The target is a DUF5082 domain-containing protein from Lacticaseibacillus.

Target sequence: MADMDILQALLGSTQSSTSDAKAKIRKLKEAKSKLEPQIEEYETLAHSLTSLKTSTSHSTFKGTRREKFDSNLQEMTSALKSEIAKHHDAIQSINTKIGQLEMQADSMDSQIGQLIEQIAKLATD

Starting minibinder: SMMKEFEKDYKHIKKLLEESIYETKMSKAENGGNVKDLQDAVDLLEKTLKSNKKLYGSWKAAA

The two are predicted to dock like this:
């Protein structure tokens, strides 16, 4: 036998929490949409650096200086591949969080419906 | 945190790009196009870092 004031407070709190969850979902989807193009940009850059290493003539750019140049290109390519993997992990984490928030929002939407029904019943008594 | 890792990776890759530009210039070989390509990569990384800082700040506030 719940007090009307308690049900109305719980309804307001639940509605606020649902709105907050949905706002987080929107921001996470926006973040995902901006991270995905960066994967392609980094893949293109890694390919360009690999091509640069093979397309630069050894006849005019050689010796210890060329060895440093080649070593740096290889290290950059490895670092870009690692960064691409981290971007994929970030997107996976975002997708998981969106799924969790969508389940929470669905549950709270159901609870809101039940609270509205309970409040309506008390108002007719 | 994820933003710290991205910033660390950015600084590392940028340093390697700048060293590669230096080596290319010091070679005095016919690699003028290589310098432009490497500088364009630095510009891309700076653009990406600025975007990620804004993005992850907003994402962390939402989480």
């Amino acid at each position: 036998m719940a007090d009307m004031d308690i049900l109305q407070a719980l309804l307001g709190s639940t509605q606020s929490s649902t709105s907050d969850a949905k706002a987080k979902i929107r921001k996470l989807k926006e973040a995902k949409s901006k991270l995905e193009p960066q994967i392609e940009e980094y893949e293109t850059l890694a390919h360009s650096l690999t091509s640069l290493k093979t397309s630069t003539s050894h006849s005019t750019f050689k010796g210890t200086r060329r060895e440093k140049f080649d070593s740096n290109l290889q290290e950059m390519t490895s670092a870009l591949k690692s960064e691409i993997a981290k971007h994929h992990d970030a997107i996976q984490s975002i997708n998981t969080k969106i799924g969790q928030l969508e389940m929470q929002a669905d549950s709270m939407d159901s609870q809101i419906g039940q609270l509205i029904e309970q409040i309506a019943k008390l108002a007719t008594d | 945190s994820m933003m710290k890792e991205f910033e660390k990776d950015y600084k590392h890759i940028k340093k390697l790009l700048e060293e590669s530009i230096y080596e290319t210039k010091m070679s005095k070989a016919e690699n003028g196009g290589n310098v432009k390509d490497l500088q364009d990569a630095v510009d891309l990384l700076e653009k990406t870092l600025k975007s990620n800082k804004k993005l992850y700040g907003s994402w962390k506030a939402a989480a």

Nothing here has been measured in a lab: the structures and the effects on binding are all computed predictions.

## Candidate 1: Glu19Gln and Asn52Leu

Is a binder with Glu19Gln and Asn52Leu predicted to bind more strongly than the starting design? No, it appears comparable, so the starting design remains the current lead.

Glu19, on the binder's first helix, hydrogen bonds to target Asn72, and Asn52, on the second, to target Gln38. Both bonds disappear, and Leu52 only grazes target Tyr42 and Leu45. The binder shifts, however, and new contacts, including a salt bridge from its Glu30 to target Arg65, may compensate.

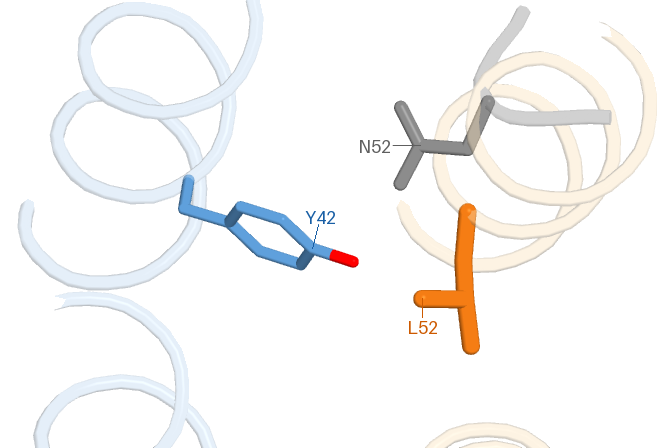
Asn52Leu near target Tyr42, with the old binder overlaid on the new pose (old side chain gray, new one orange, target residues blue). Throughout, dashed lines are the polar contacts of just the one model drawn; the discussion ignores those that don't recur across predictions.

## Candidate 2: His12Tyr, Met26Glu and Ser27Ala

Which binds more strongly, the current lead or a candidate with His12Tyr, Met26Glu and Ser27Ala? The candidate is predicted to be stronger, and all three mutations carry forward.

All sit on the first helix. Tyr12 keeps histidine's hydrogen bond and packing with target Glu75, and its larger ring also reaches Ala79. Glu26 lies against target Arg65 as methionine did, now with a complementary charge, while Ala27 offers target Phe61 a less polar neighbor. Each change is plausible, but none can be credited alone.

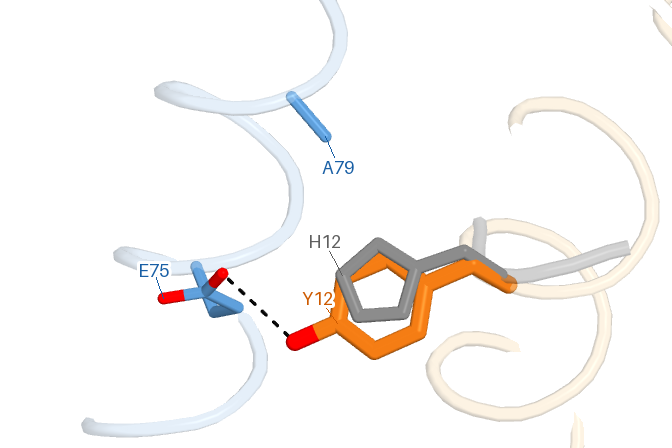
His12Tyr beside target Glu75 and Ala79.

## Candidate 3: Phe6Ile, Tyr12Phe and Ala29Asp

Could Phe6Ile, Tyr12Phe and Ala29Asp cost the binder some of its grip? Yes, the predicted grip loosens sharply.

Near the start of the first helix, Phe6 rests against target Glu83 and His87, whereas isoleucine reaches only Glu83. Phe12, lacking tyrosine's hydroxyl, keeps target Ala79 but loses Glu75. Asp29 adds hydrogen bonds to target Thr60 and the Phe61 backbone, apparently too little to offset the losses.

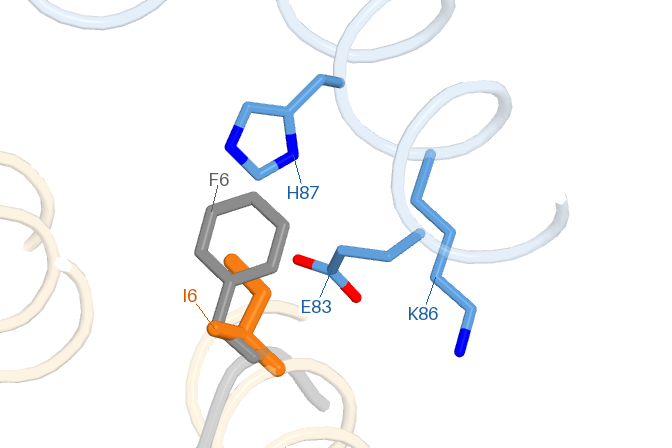
Phe6Ile beside target Glu83, Lys86 and His87.

## Candidate 4: Phe6Gln, Ile13Tyr and Glu26Asp

If built, would a binder with Phe6Gln, Ile13Tyr and Glu26Asp beat the current lead? Probably not; it is predicted to fall far short.

Gln6 trades aromatic packing for a hydrogen bond to target Glu83. Ile13 sits against target Ala79 and Leu80, but the bulkier tyrosine meets Met76 and Ala79 instead. The shorter Asp26 hardly reaches target Arg65. Poorer packing along the first helix is a reasonable explanation.

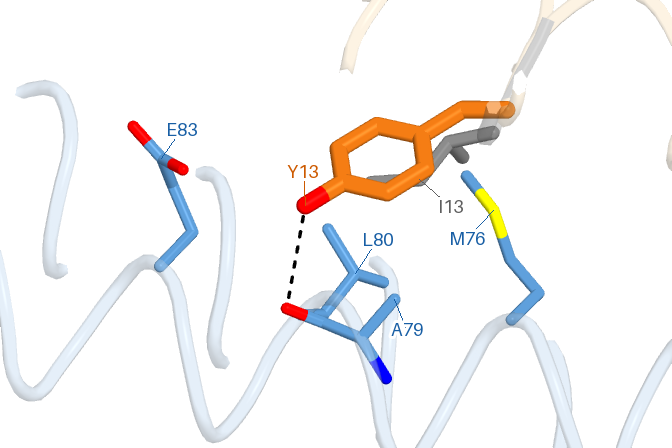
Ile13Tyr among target Met76, Ala79, Leu80 and Glu83.

## Candidate 5: Glu26Ser and Ala27Asp

Are Glu26Ser and Ala27Asp predicted to strengthen binding? No, it appears much weaker.

Ser26 gives up target Arg65 and finds no lasting partner. Asp27 gains a hydrogen bond to target Thr60, but puts a carboxylate against Phe61, where alanine had a methyl group. Stripping water from a charge beside that ring may cost more than the bond returns.

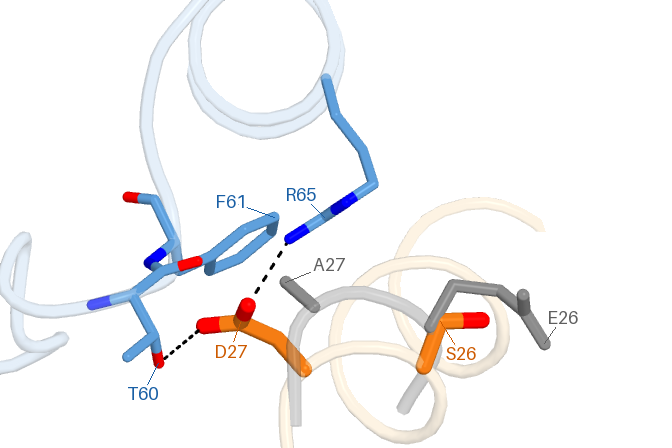
Ala27Asp and Glu26Ser with target Thr60, Phe61 and Arg65.

## Candidate 6: Phe6Leu, Tyr12His and Ala29Glu

Set Phe6Leu, Tyr12His and Ala29Glu against the current lead: which design binds more strongly? Neither; the predictions look equivalent, and the lead stays.

Leu6 only brushes target Glu83, His12 keeps target Glu75 but loses Ala79, and Glu29 leaves target Phe61. Meanwhile the binder repositions, pairing its Glu30 with target Arg65 and its Asn31 with the backbone of target Thr60. Those gains may explain why losing Phe6 is tolerated here.

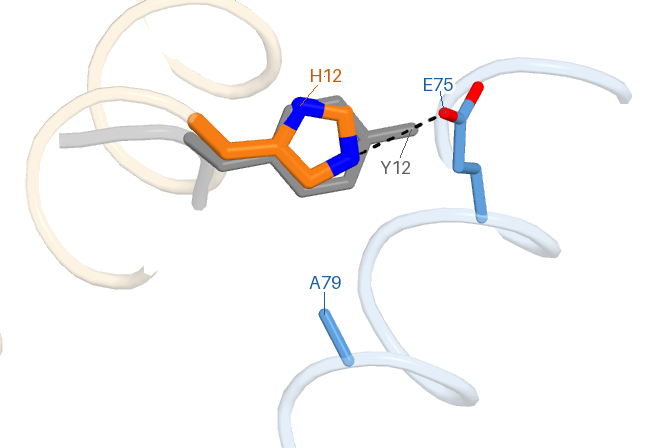
Tyr12His beside target Glu75 and Ala79.

## Candidate 7: Tyr12Ala and Ala27Gly

Could Tyr12Ala and Ala27Gly loosen the binder's hold? Yes, the modelled hold is far weaker.

Ala12 is too short to reach target Glu75 or Ala79, and Gly27 lacks the methyl group that rested on target Phe61. Both remove contact surface with nothing gained elsewhere. Glycine may also make the first helix less stable.

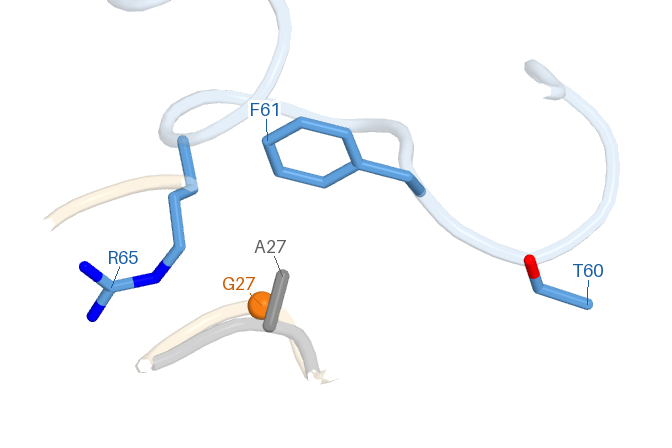
Ala27Gly near target Thr60, Phe61 and Arg65.

## Candidate 8: Tyr22Trp and Leu38Ile

Would a binder made with Tyr22Trp and Leu38Ile outdo the current lead? Probably not; they are predicted to be even, and neither mutation is kept.

Either ring at binder position 22 merely skims target Arg65, so extra size has little to act on. On the second helix, Leu38 contacts target Leu52, while Ile38, in a shifted pose, meets the target's loop at Thr60 and Phe61. Contacts seem to be exchanged without net benefit.

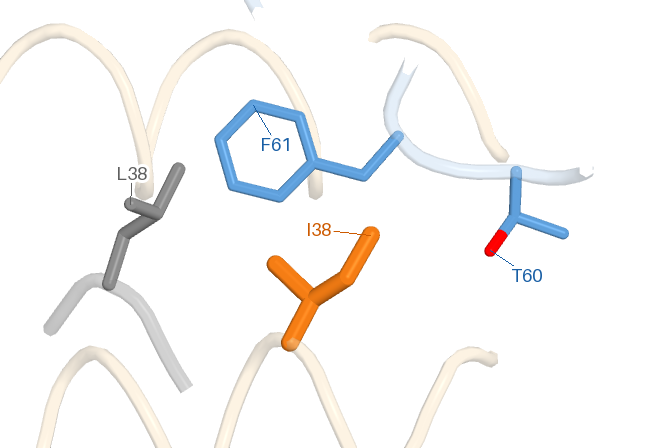
Leu38Ile with target Thr60 and Phe61, the old binder overlaid on the new pose.

## Candidate 9: Phe6Met and Asp37Asn

Is the candidate with Phe6Met and Asp37Asn predicted to bind more tightly? No, it appears to bind more weakly.

Met6 keeps target Glu83 and His87 and adds Lys86. Binder position 37, early in the second helix, has only a glancing contact with target Leu52 either way. These contacts do not explain the drop, although packing on target Glu75 and Leu45 thins elsewhere.

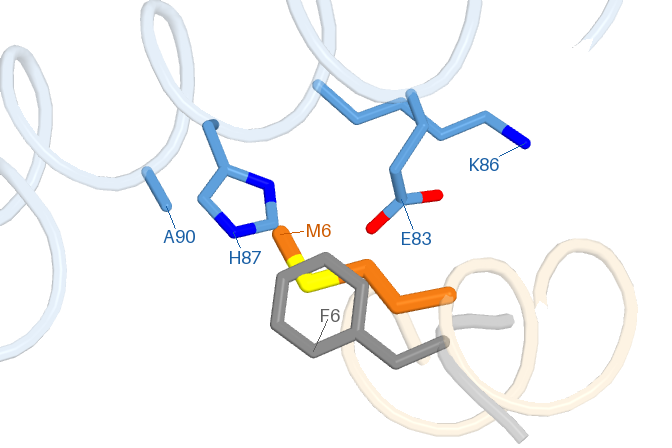
Phe6Met with target Glu83, Lys86, His87 and Ala90.

## Candidate 10: Leu44Arg and Leu55Arg

Which holds the target better, the current lead or a version with Leu44Arg and Leu55Arg? The current lead is predicted to bind more strongly.

On the second helix, Leu44 covers target Glu41 and Leu45, and Leu55 covers target Ala31, Lys34 and Leu35. With arginines there, the binder moves: Arg44 hydrogen bonds to target Ser51, Ser55 and the Ser48 backbone, while Arg55 lands on target Glu41 and Tyr42. These contacts seem a poor substitute for leucine packing.

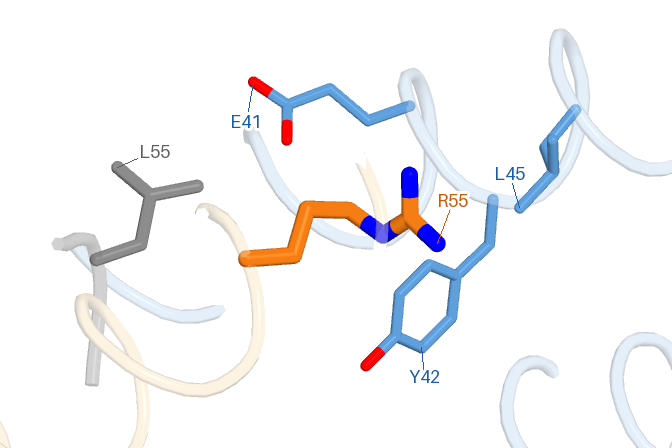
Leu55Arg with target Glu41, Tyr42 and Leu45, the old binder overlaid on the new pose.

## Candidate 11: Phe6Met and Leu16Met

Might Phe6Met and Leu16Met cost the binder some grip? Yes, the computed loss is large.

Met6 retains target Glu83 and His87. Midway along the first helix, Met16 keeps target Met76 but swaps Glu75 for Asn72. Elsewhere, binder Glu19 loses its bond to target Asn72, and binder Leu55 leaves target Leu35. Flexible methionines may seat the helix less firmly. Phe6Met has now appeared in two weaker candidates, though never alone.

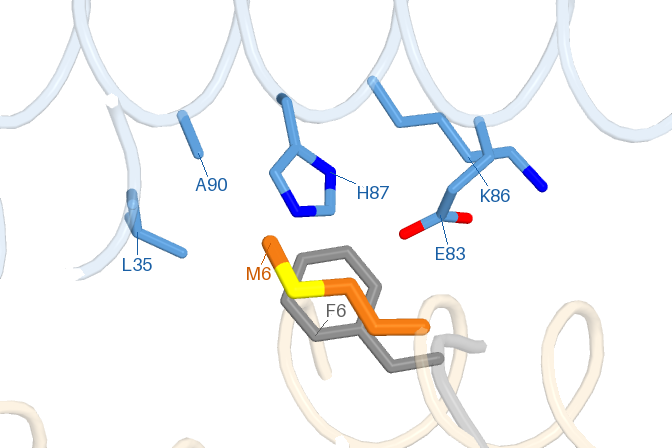
Phe6Met with target Leu35, Glu83, Lys86, His87 and Ala90.

## Candidate 12: Asp37Asn and Ala62Asn

Assuming it were built, would a binder with Asp37Asn and Ala62Asn beat the current lead? Probably not; its predicted binding falls well short.

Asn37 settles onto target Leu52. Near the binder's C-terminus, Ala62 fits against target Lys24 and Leu28, while the larger, polar Asn62 only skirts Lys24 and Lys27. That lost fit may matter, but such modest changes do not fully explain so large a drop.

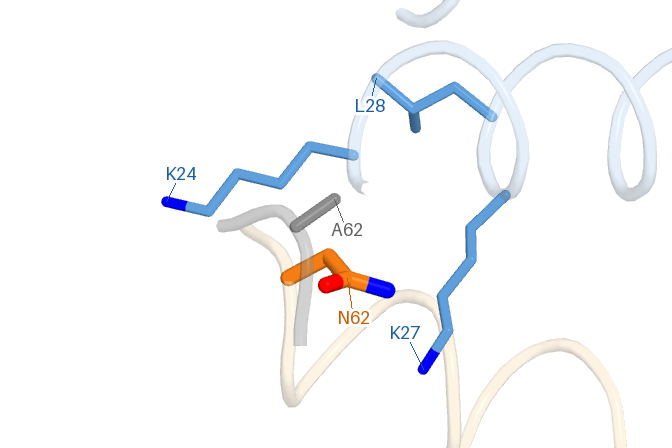
Ala62Asn near target Lys24, Lys27 and Leu28.

## Candidate 13: Ser58Leu and Trp59Phe

Are Ser58Leu and Trp59Phe predicted to give stronger binding? Yes, it appears much stronger, and this candidate becomes the current lead.

Late in the second helix, Ser58 scarcely reaches target Lys27, whereas Leu58 lies against Lys34 and Gln38. Trp59 contacts target Leu35, Ala90 and Ile94; the smaller Phe59 keeps the first two and exchanges Ile94 for Ile39 and His87.

The binder also resettles. Its Leu55 now meets target Gln38, Ile39, Tyr42 and His87, and its Phe6 meets target Lys86, His87 and Ala90. The smaller ring may fit better between the target's helices, though the two mutations arrive together.

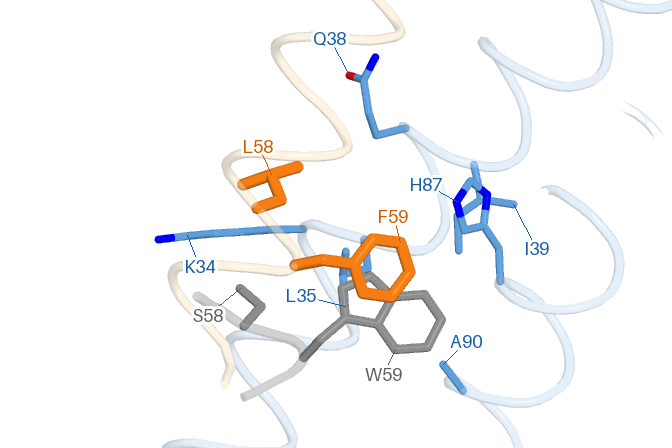
Trp59Phe and Ser58Leu with target Lys34, Leu35, Gln38, Ile39, His87 and Ala90, the old binder overlaid on the new pose.

## Candidate 14: Tyr12Leu and Glu23Ile

Rank a binder with Tyr12Leu and Glu23Ile against the current lead: which is stronger? Neither; predicted binding is equivalent, so the lead stands.

Leu12 loses the hydrogen bond to target Glu75 and most contact with Ala79. On the same helix, Ile23 gives up a salt bridge to target Arg65, but still lies against Arg65 and Lys68 and adds Phe61 and Phe69. Binder Glu26 takes over the bridge. The added hydrophobic contact may balance the loss at position 12.

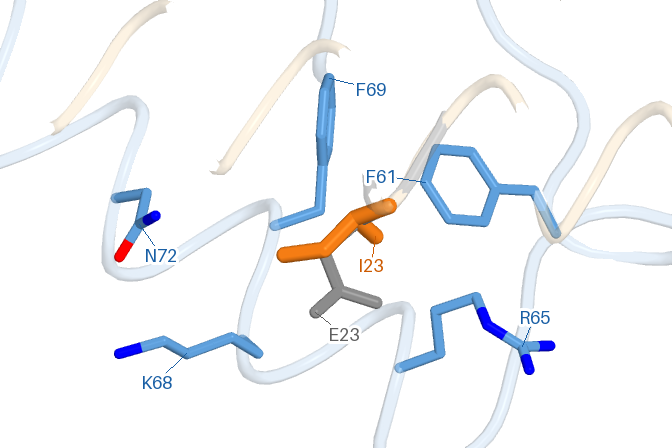
Glu23Ile among target Phe61, Arg65, Lys68, Phe69 and Asn72.

## Candidate 15: Leu45Glu, Lys47Leu and Leu58Ser

Could Leu45Glu, Lys47Leu and Leu58Ser weaken the grip? No, the predicted grip stays as before, and the lead is unchanged.

Along the second helix, Glu45 keeps target Leu52 but loses Leu49, and Leu47 contacts the target's Leu45 as lysine did. Ser58 replaces packing with a hydrogen bond to target Gln38. Tolerating serine again hints that Phe59 matters more than Leu58, although the accompanying mutations could mask a loss.

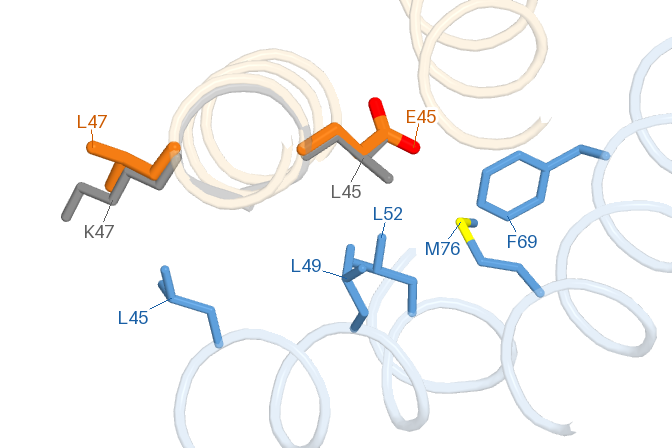
Binder mutations Leu45Glu and Lys47Leu with target Leu45, Leu49, Leu52, Phe69 and Met76.

## Candidate 16: Phe6Trp, Glu23Asp and Leu55His

Would a binder built with Phe6Trp, Glu23Asp and Leu55His surpass the current lead? Probably not; it is expected to bind far more weakly.

The pose changes, and Trp6 reaches target Leu35 and bonds to Glu83 while leaving Lys86 and Ala90. Asp23 preserves the salt bridge to target Arg65. His55 abandons leucine's site around target Ile39 and Tyr42 for Lys34. Extra bulk at position 6 or polarity at 55 could be unseating the binder.

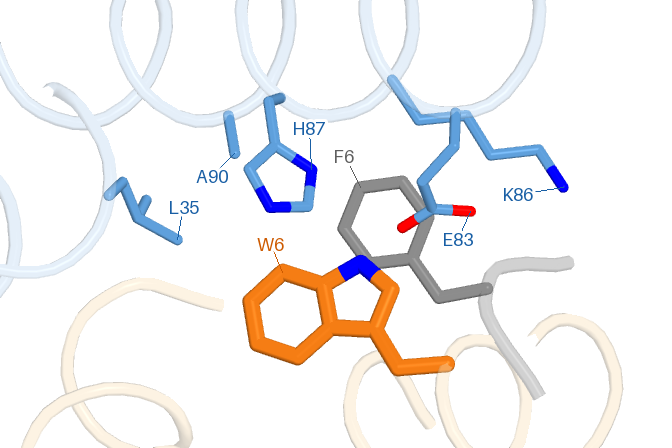
Phe6Trp with target Leu35, Glu83, Lys86, His87 and Ala90.

## Candidate 17: Asp37Tyr and Leu55Lys

Is binding predicted to improve with Asp37Tyr and Leu55Lys? No, it appears much weaker.

Asp37 holds the target's loop through Thr56 and a hydrogen bond to the Ser57 backbone. As the binder shifts, Tyr37 ends up at target Leu45 and Ser48 instead. Lys55, like histidine before it, rests only on target Lys34, suggesting that the site around Ile39 and Tyr42 prefers a nonpolar occupant.

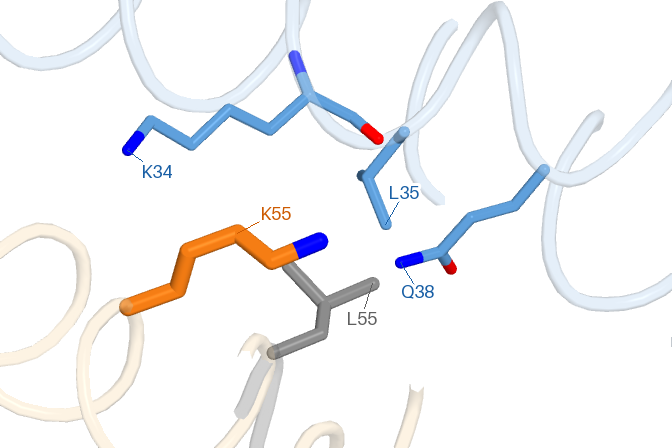
Leu55Lys with target Lys34, Leu35 and Gln38, the old binder overlaid on the new pose.

## Candidate 18: Leu45Arg, Thr48Asp and Ser51Thr

Which binds more tightly, a candidate with Leu45Arg, Thr48Asp and Ser51Thr or the current lead? The lead does, by a wide predicted margin.

Arg45 retains target Leu49 and Leu52 and adds hydrogen bonds to the target's backbone. Asp48 bonds to target Ser48 but loses Leu49, and Thr51 drops serine's bond to target Gln38. Binder Met2 and Phe6 also leave target Ala90. Two charges against a leucine-rich surface may cost more than their hydrogen bonds repay.

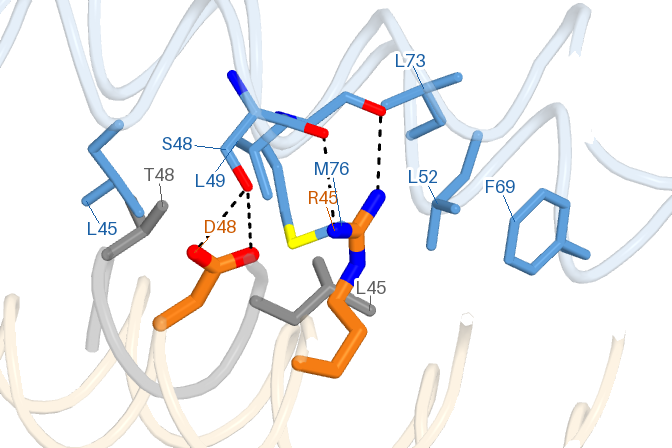
Binder mutations Leu45Arg and Thr48Asp with target Leu45, Ser48, Leu49 and Leu52.

## Candidate 19: Glu23Asp and Glu26Gln

Could Glu23Asp and Glu26Gln cost the binder any of its hold? No, the modelled hold is about the same, and the lead stays.

Asp23 keeps the salt bridge to target Arg65 and trades packing on Lys68 for another bridge. Gln26 rests on target Arg65 as glutamate did, so a charge at position 26 seems dispensable here. The result also suggests that Glu23Asp was not the main problem in candidate 16.

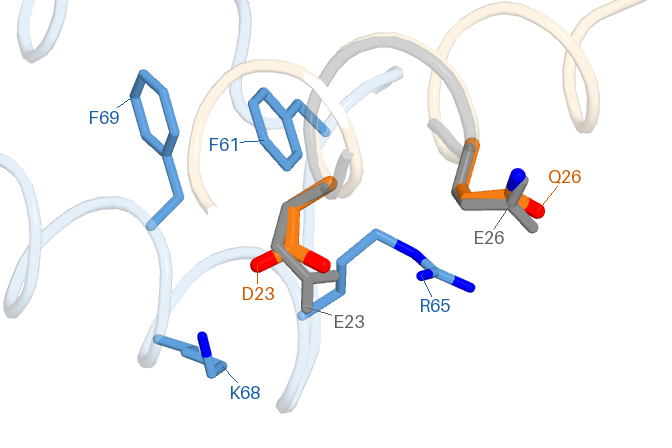
Glu23Asp and Glu26Gln with target Phe61, Arg65, Lys68 and Phe69.

## What this target wants

The best design overall is candidate 13, predicted to bind far more strongly than the starting design. It carries His12Tyr, Met26Glu, Ser27Ala, Ser58Leu and Trp59Phe.

Final sequence: SMMKEFEKDYKYIKKLLEESIYETKEAKAENGGNVKDLQDAVDLLEKTLKSNKKLYGLFKAAA

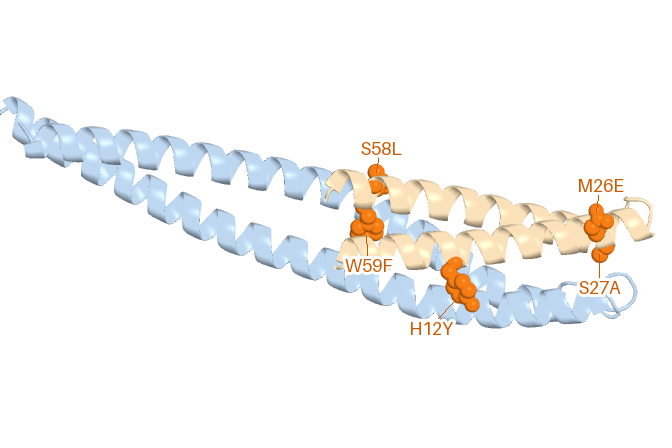
The final complex, with the target pale blue, the binder pale orange and the side chains that differ from the start as orange spheres.

The predictions favor hydrophobic side chains gathered around target Leu35, Ile39, Tyr42, His87 and Ala90, supplied by binder Phe6, Leu55 and Phe59. Binder Ile13, Leu16 and Leu17 extend that packing over target Met76, Ala79 and Leu80, while binder Leu44, Leu45 and Thr48 cover the target's Leu45, Leu49 and Leu52. Against target Phe61, a small nonpolar Ala27 is favored.

Polar contacts appear more negotiable. Binder Tyr12 suits target Glu75, and acids at binder positions 23, 26 and 30 complement target Arg65. Positions 12, 23 and 26 all accept alternatives when other contacts remain or are gained.

The predictions argue against polar or charged residues at binder position 55, aspartate or glycine at 27, and charges at both 45 and 48. Replacing Phe6 is risky too, with only leucine appearing in a candidate that holds level. Because every candidate combines mutations, these preferences are inferences, but they point the same way: new hydrogen bonds often fail to make up for lost hydrophobic fit.